Designing a minibinder against a HutD-family protein from Prevotellaceae

The surface covered on this Prevotellaceae HutD-family protein was made mostly of strands and loops, with a short helical stretch, and it mixed aromatic side chains with serines and charged groups. A 74-residue minibinder met it with several helices and a loop. All structures and outcomes here were computed, so each change in binding is a prediction rather than a measurement.

Target sequence: MKIIHQADYKTNTWKGGITRELYITPEGSSLSDRNFDVRISSAVIDLTSSDFSDFSGYKRYILPVEGRLTLFRDERKYELSPLEPFLFSGDEAVRSENSKGAIDFNVIFRADQQVEVKVVERAHADNEQTRTLLFAIDEIIVDGQRVGKHDSVLIDGGYTLEGKAIVVTFL

Starting binder: MSELEKKKIAELDKIYEAYLKGKMTFPEALEKYKEFAKKHGMSIEELKEFLKENWDKFLAYEDADLDEFIEKLQ

The two are predicted to dock like this:
Amino acid sequence: MKIIHQADYKTNTWKGGITRELYITPEGSSLSDRNFDVRISSAVIDLTSSDFSDFSGYKRYILPVEGRLTLFRDERKYELSPLEPFLFSGDEAVRSENSKGAIDFNVIFRADQQVEVKVVERAHADNEQTRTLLFAIDEIIVDGQRVGKHDSVLIDGGYTLEGKAIVVTFL
Amino acid sequence: MSELEKKKIAELDKIYEAYLKGKMTFPEALEKYKEFAKKHGMSIEELKEFLKENWDKFLAYEDADLDEFIEKLQ
């Protein structure tokens, strides 16, 4: 497994805050080029509203990590649950509102990829063929190793997790 | 802020938003920014500084990477 500390994330500053890029694949791809398969990020949001860019050909998961997050789509309002990732198409016109200083978690992935996102308090996986990213909501233990709040772990194959985390499984 | 600066920001923000809304590609947006610099007698480095000093006046898109956009200007 590979532990990735907060200090080592690629960080960008935008008008409304800071976004940390936790993972992007394949190597050499970028958010701006729209040539990635999967990109995972977490933003600390100082503004109370912002928009989402167009990512035609992609799907997105989003959930709040800290604070409150509300999405507006097609004149509908969706108050997001920290326990249930919200899935939407990357080509949808979506606006968000949030409590000041909210922290979110985003997965943008090609529509032809299979990506599962869930929040757990513990987990066990035996599948040797699966890649997983774990994001520590609080301090967690992964295969006997401590992982700090908001650090992440990249795992190929099975694992044992104790503590609250976001689990991103992709094939 | 001068009226000239407001016009420059508005022109650049329009290009940036068109890219973010999928109406042009990243390379196309970079070329438009280079054309803007030439039109206004700015070096690429002067354009980068102008963007850094004024990015808080651009539209807020949390899934945009303005730093990478500025970094890729050549």
């Amino acid at each position: 497994m590979k532990i990735i500390h907060q200090a080592d994330y690629k960080t960008n500053t935008w008008k409304g805050g800071i976004t940390r890029e936790l993972y992007i694949t394949p190597e050499g791809s970028s958010l701006s080029d729209r040539n990635f398969d999967v990109r995972i990020s977490s933003a600390v949001i100082d503004l109370t509203s912002s928009d989402f860019s167009d990512f035609s050909g992609y799907k997105r998961y989003i959930l709040p990590v800290e604070g409150r997050l509300t999405l507006f789509r097609d004149e509908r309002k969706y108050e997001l649950s920290p326990l249930e990732p919200f899935l939407f198409s990357g080509d949808e016109a979506v606006r968000s509102e949030n409590s000041k200083g909210a922290i979110d978690f985003n997965v943008i992935f090609r529509a032809d990829q299979q990506v599962e996102v869930k929040v757990v308090e513990r987990a066990h996986a035996d599948n040797e063929q699966t890649r997983t990213l774990l994001f520590a909501i609080d301090e967690i233990i992964v295969d006997g190793q401590r992982v700090g709040k908001h650090d992440s772990v990249l795992i190929d194959g099975g694992y044992t997790l104790e503590g609250k985390a976001i689990v991103v499984t992709f094939l | 802020m001068s009226e000239l600066e407001k016009k420059k920001i508005a022109e650049l923000d329009k290009i940036y938003e068109a890219y973010l809304k999928g109406k042009m590609t990243f390379p196309e947006a970079l070329e438009k920014y280079k054309e803007f610099a030439k039109k206004h007698g700015m070096s690429i480095e002067e354009l980068k500084e102008f963007l850094k000093e004024n990015w808080d006046k651009f539209l807020a898109y949390e899934d945009a990477d303005l730093d990478e956009f500025i970094e890729k200007l050549q």

Each variant made one substitution in the template, meaning the best design up to that point, and was compared with it.

1. L20G was a poorer predicted binder. Leu20, in the binder's first helix, had rested against target Ser53 and shared a backbone hydrogen bond with target Asp54. Glycine kept the bond but lost the packing, and its flexibility may also have loosened the helix.

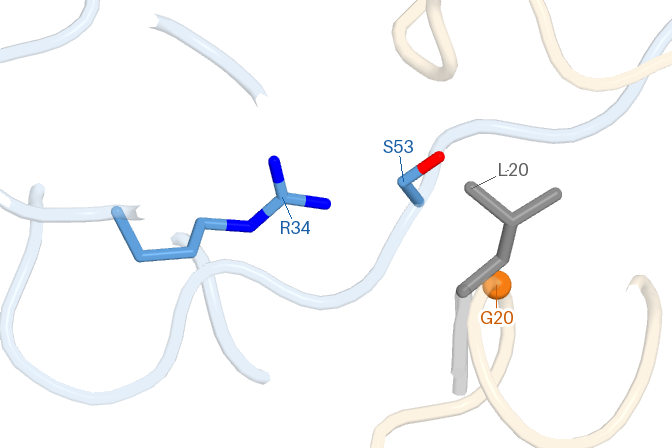
L20G beside target Arg34 and Ser53, with the old side chain gray, the new one orange and target residues blue. These views use one predicted model apiece and draw its polar contacts as dashes; the text follows the consensus of the predictions, so the two can differ.

2. With D63T, predicted binding was weaker. Asp63 in the binder's loop had touched target Phe52, Ser53 and Phe55, hydrogen-bonded to that serine's side chain and backbone, and formed a salt bridge with target Arg60. Threonine could not be placed reliably, but losing the carboxylate was a likely cause.

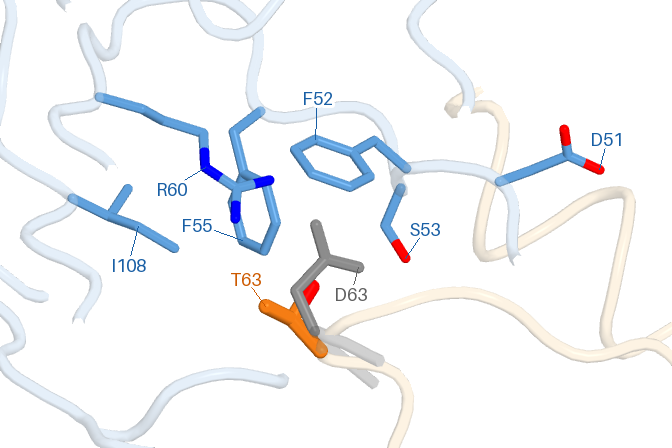
D63T among target Phe52, Ser53, Phe55 and Arg60.

3. K72R left predicted binding about the same. Near the binder's C-terminus, lysine had only grazed target Asp33, whereas arginine formed a salt bridge with it. Binder Phe26 lost its contact with that aspartate, and binder Glu62 gained one with target Ala43. The new ion pair brought no net benefit, so lysine stayed.

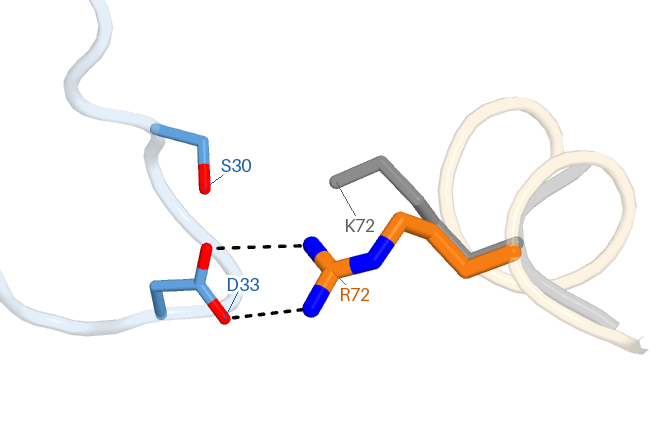
K72R near target Ser30 and Asp33.

4. E68K was computed to be unfavorable. Glu68, in the binder's fourth helix, had hydrogen-bonded to target Ser30 and Ser32 while lying against the latter. The lysine's position was uncertain. Its charged amine cannot accept hydrogen bonds from serine hydroxyls, which may explain the loss.

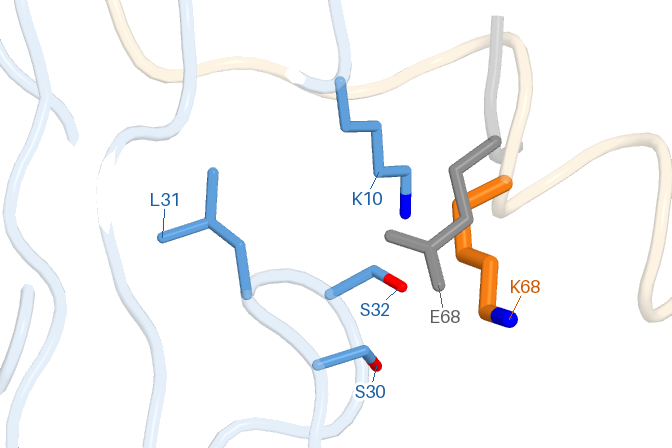
E68K with target Lys10, Ser30, Leu31 and Ser32.

5. D67L made little difference to predicted binding and was not kept. Asp67, also in the binder's fourth helix, had bonded to the backbone of target Thr13. Leucine found no lasting partner, and binder Ala60 lost touch with target Ser50, suggesting that neither contact mattered much.

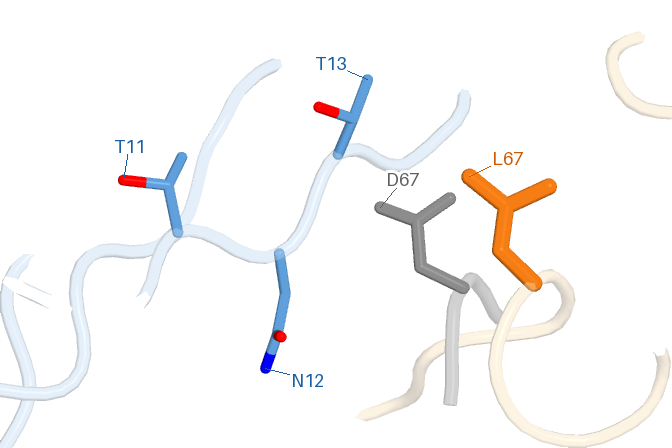
D67L alongside target Thr11, Asn12 and Thr13.

6. A60K was computed to be roughly neutral, leaving the template unchanged. This binder loop position kept its backbone bond to target Asp51 and its contact with target Ser50. Lysine exchanged contact with target Lys15 for Leu47 and Ser49, hydrogen-bonding to the latter, while binder Tyr19 stopped leaning on target Arg34. Gains and losses may have cancelled.

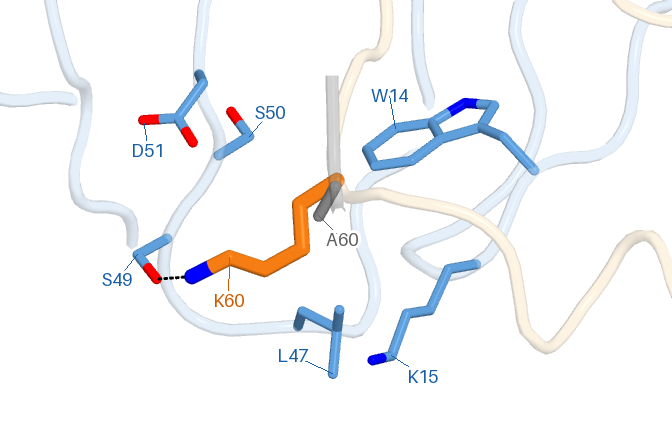
A60K amid target Lys15, Leu47, Ser49, Ser50 and Asp51.

7. D56Q was a better predicted binder and became the template. In the binder's third helix, both side chains merely brushed target Lys15, and the only other change was a lost contact between binder Ala60 and target Ser50. The contacts did not explain the gain, although glutamine generally suits a helix better than aspartate does.

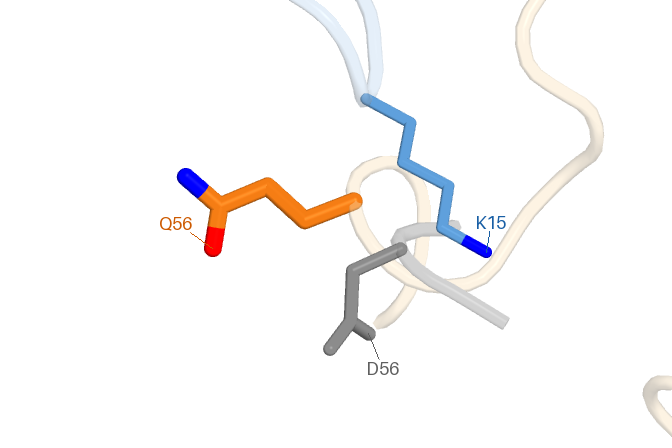
D56Q next to target Lys15.

8. L20G, repeated on the template carrying Gln56, weakened predicted binding. Again the backbone bond to target Asp54 survived and the packing against target Ser53 disappeared, pointing to a contribution from the leucine side chain.

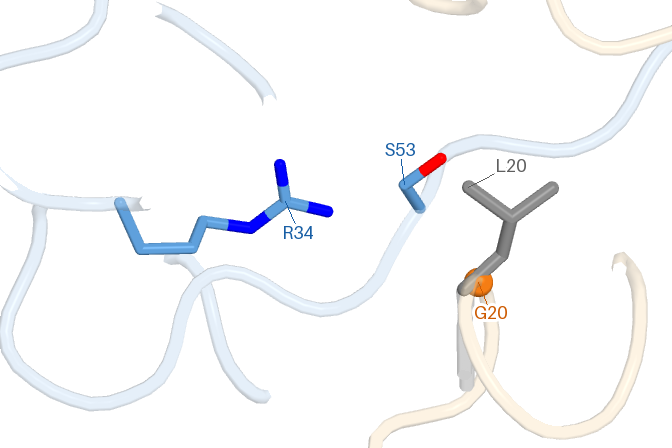
L20G near target Arg34 and Ser53.

9. Predicted binding was stronger with A60N, which was carried forward. Asparagine preserved alanine's contacts with target Trp14, Lys15 and Asp51 and added hydrogen bonds to the backbones of target Gly16 and Ser49. Binder Glu62 also came against target Ser50. Unlike the longer lysine, the short amide apparently bridged these target segments without giving up existing contacts.

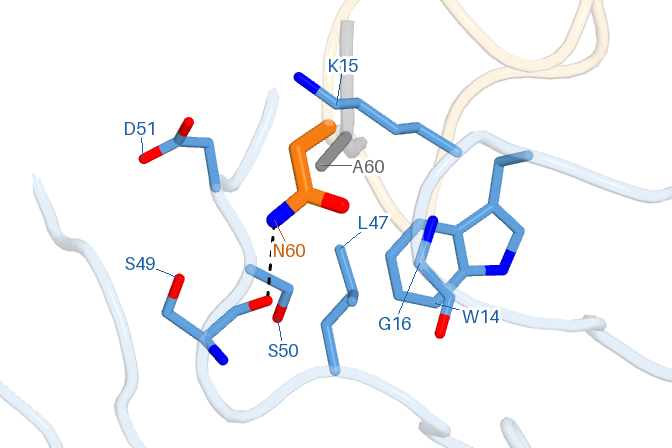
A60N with target Trp14, Lys15, Gly16, Ser49 and Asp51.

10. E62H gave a poorer predicted binder. Glu62 in the binder's loop had nestled among target Trp14, Ala43, Ser50 and Phe52, hydrogen-bonding to target Ser50 and Asn106 despite the nearby negative charge of target Asp104. Histidine bonded to that aspartate but lost the Ala43 contact and the bonds to target Thr19, Ser50 and Asn106. Salt bridges to target Lys10 and Asp33 vanished elsewhere. Relieving the repulsion seemingly did not repay these losses.

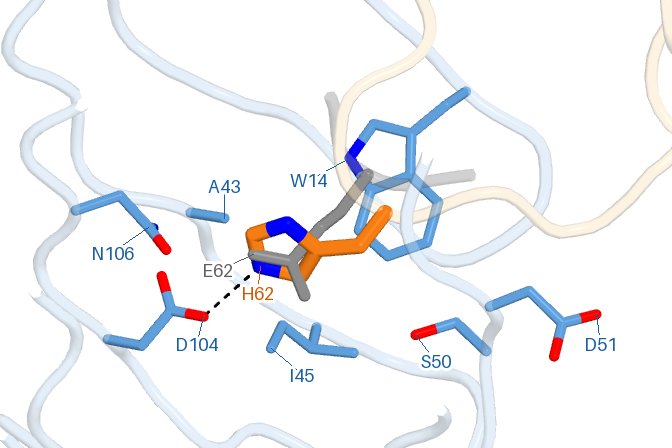
E62H among target Trp14, Ala43, Ser50, Asp104 and Asn106.

11. E62N was computed to be strongly unfavorable. Asparagine retained contacts with target Trp14, Ser50, Asp51 and Phe52 but, like histidine, lost target Thr19, Ala43 and Asn106. Binder Glu68 also lost a salt bridge to target Lys10, and new contacts elsewhere did not compensate. Both replacements suggested that this site suited glutamate's reach and carboxylate.

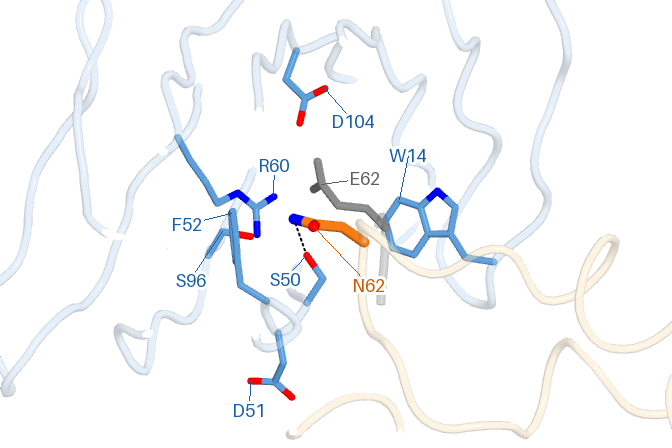
E62N with target Trp14, Ser50, Asp51 and Phe52.

12. K21Y made predicted binding weaker. In the binder's first helix, lysine had skimmed target Phe52 and Asp54, while tyrosine skimmed only the aspartate. Binder Glu68 lost its salt bridge to target Lys10 and approached the like-charged target Asp33. Those shifts, or removing a positive charge near target Asp54, may have been responsible.

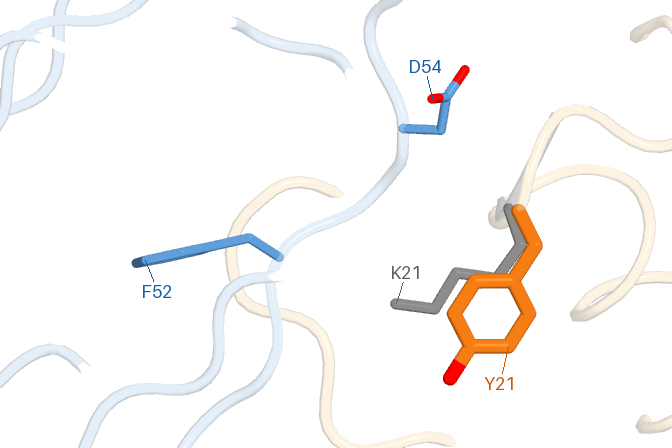
K21Y beside target Phe52 and Asp54.

13. F26Y was computed to be favorable and joined the template. From the binder's second helix, phenylalanine had touched target Ser32, and tyrosine lay against target Asp33 as well. Binder Glu68 gained a bond to the backbone of target Leu31 but neared target Glu21, and binder Asp65 lost its salt bridge to target Lys10. A hydroxyl-bearing ring plausibly suited this polar patch, though it showed no hydrogen bond to the target.

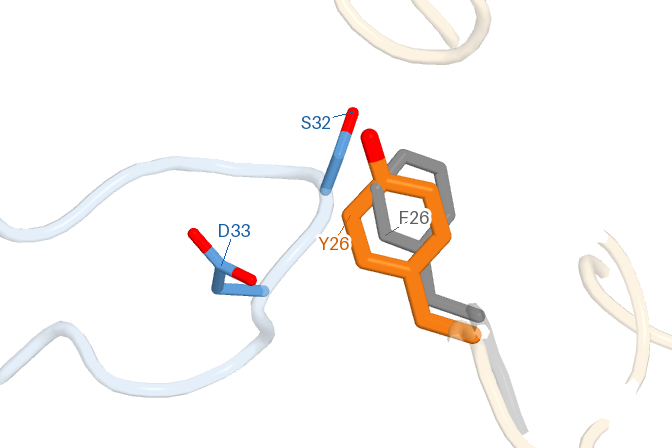
F26Y with target Ser32 and Asp33.

14. Predicted binding was essentially unchanged by Y61R, so tyrosine remained in the binder's loop. Arginine covered the same target residues, Asp51, Phe52 and Ser53, and added a hydrogen bond to the serine. Neighboring binder Asn60, however, lost its bonds to target Gly16, Ser49 and Asp51, perhaps offsetting any benefit.

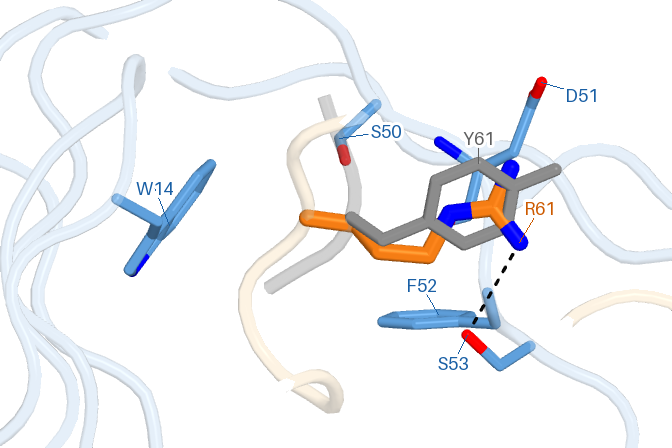
Y61R alongside target Asp51, Phe52 and Ser53.

15. L20G, now on the template carrying Tyr26, Gln56 and Asn60, was a poorer predicted binder. Several loop contacts shifted, with binder Asn60 losing target Trp14 and Gly16 and binder Asp65 regaining target Lys10. The change shared with the earlier glycine variants was the lost packing against target Ser53, making it the likelier cause.

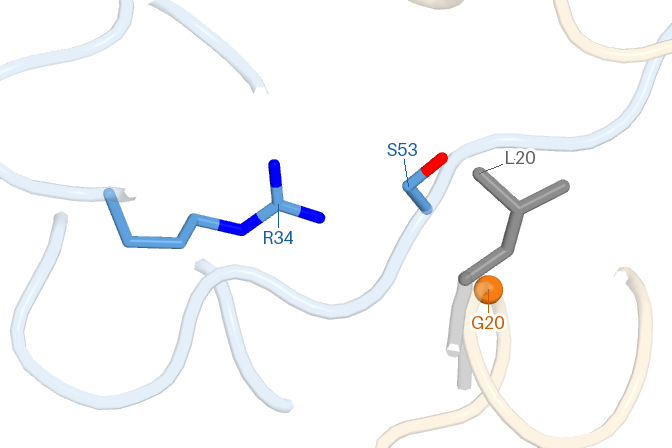
L20G with target Arg34 and Ser53.

16. With A64I, predicted binding was weaker. The backbone of binder Ala64 had hydrogen-bonded to target Asn12, and isoleucine traded that bond for contact with target Trp14. Among other shifts, binder Tyr26 left target Asp33 and binder Glu68 lost target Lys10. A bulky, branched side chain may have displaced the loop.

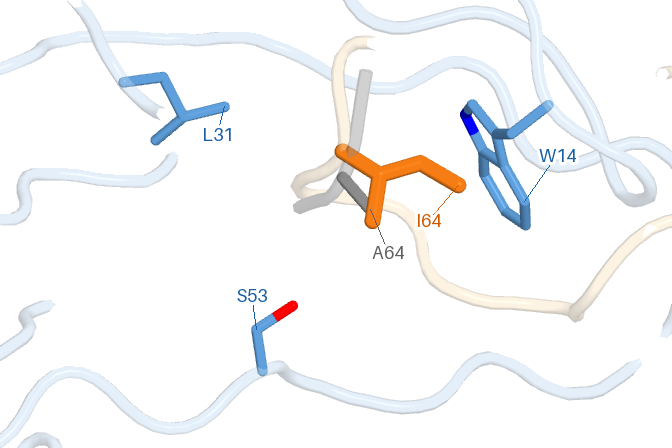
A64I near target Trp14, Leu31 and Ser53.

17. D63Y was a far poorer predicted binder. Aspartate had supplied the salt bridge to target Arg60 and the hydrogen bonds to target Ser53, whereas tyrosine had no well-defined placement. Like threonine it removed the charge, and its large ring probably fitted the site badly too.

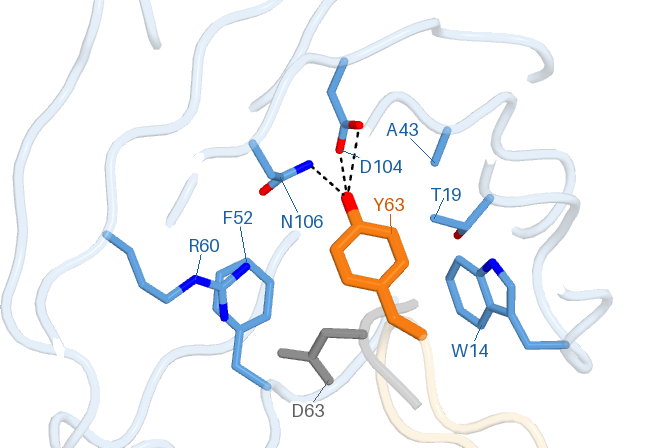
D63Y among target Trp14, Phe52, Arg60, Asp104 and Asn106.

18. D65W made predicted binding much weaker. In the binder's loop, aspartate had touched only target Asn12, while tryptophan spread over target Lys10, Thr11, Asn12 and Glu21. Meanwhile binder Tyr26 parted from target Asp33, binder Asn60 left target Trp14, and binder Glu62 lost its hydrogen bond to target Ser50. Covering polar residues with a large ring apparently disturbed more useful contacts.

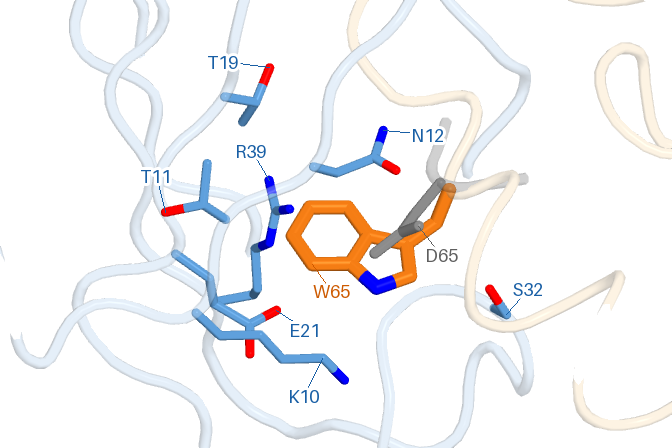
D65W beside target Lys10, Thr11, Asn12 and Glu21.

The best design overall was variant 13, carrying F26Y/D56Q/A60N. It was a far better predicted binder than the starting design, and its interface was modelled with confidence.

Final binder: MSELEKKKIAELDKIYEAYLKGKMTYPEALEKYKEFAKKHGMSIEELKEFLKENWQKFLNYEDADLDEFIEKLQ

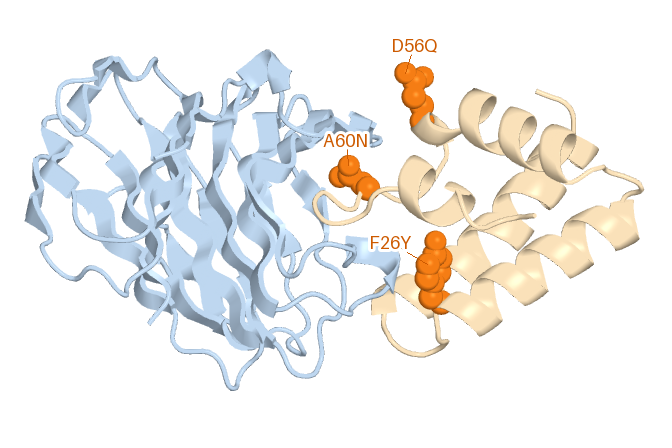
The whole final complex, with the target pale blue, the binder pale orange and the F26Y/D56Q/A60N side chains as orange spheres.

Taken together, the predictions favored a binder loop that followed the target's backbone and presented acidic side chains. Binder Glu62 reached past target Trp14 and Phe52 to bond with target Ser50 and Asn106, while binder Asp63 engaged target Ser53 and Arg60. Every replacement tried at either position weakened predicted binding. Around them, the preferred binder residues were a short amide at 60, a small alanine at 64 and aspartate over tryptophan at 65.

In the binder's helices, the predictions favored Leu20 for packing against target Ser53, Lys21 near target Asp54, Tyr26 over target Ser32 and Asp33, and Glu68 as a hydrogen-bond partner for target Ser32. Binder Gln56 helped for reasons the contacts left unclear, and binder positions 61, 67 and 72 tolerated the alternatives tried. The changes to avoid were glycine at 20, tyrosine at 21, charge reversal at 68, loss of the acids at 62 and 63, and extra bulk at 63 to 65, even where it touched more of the target.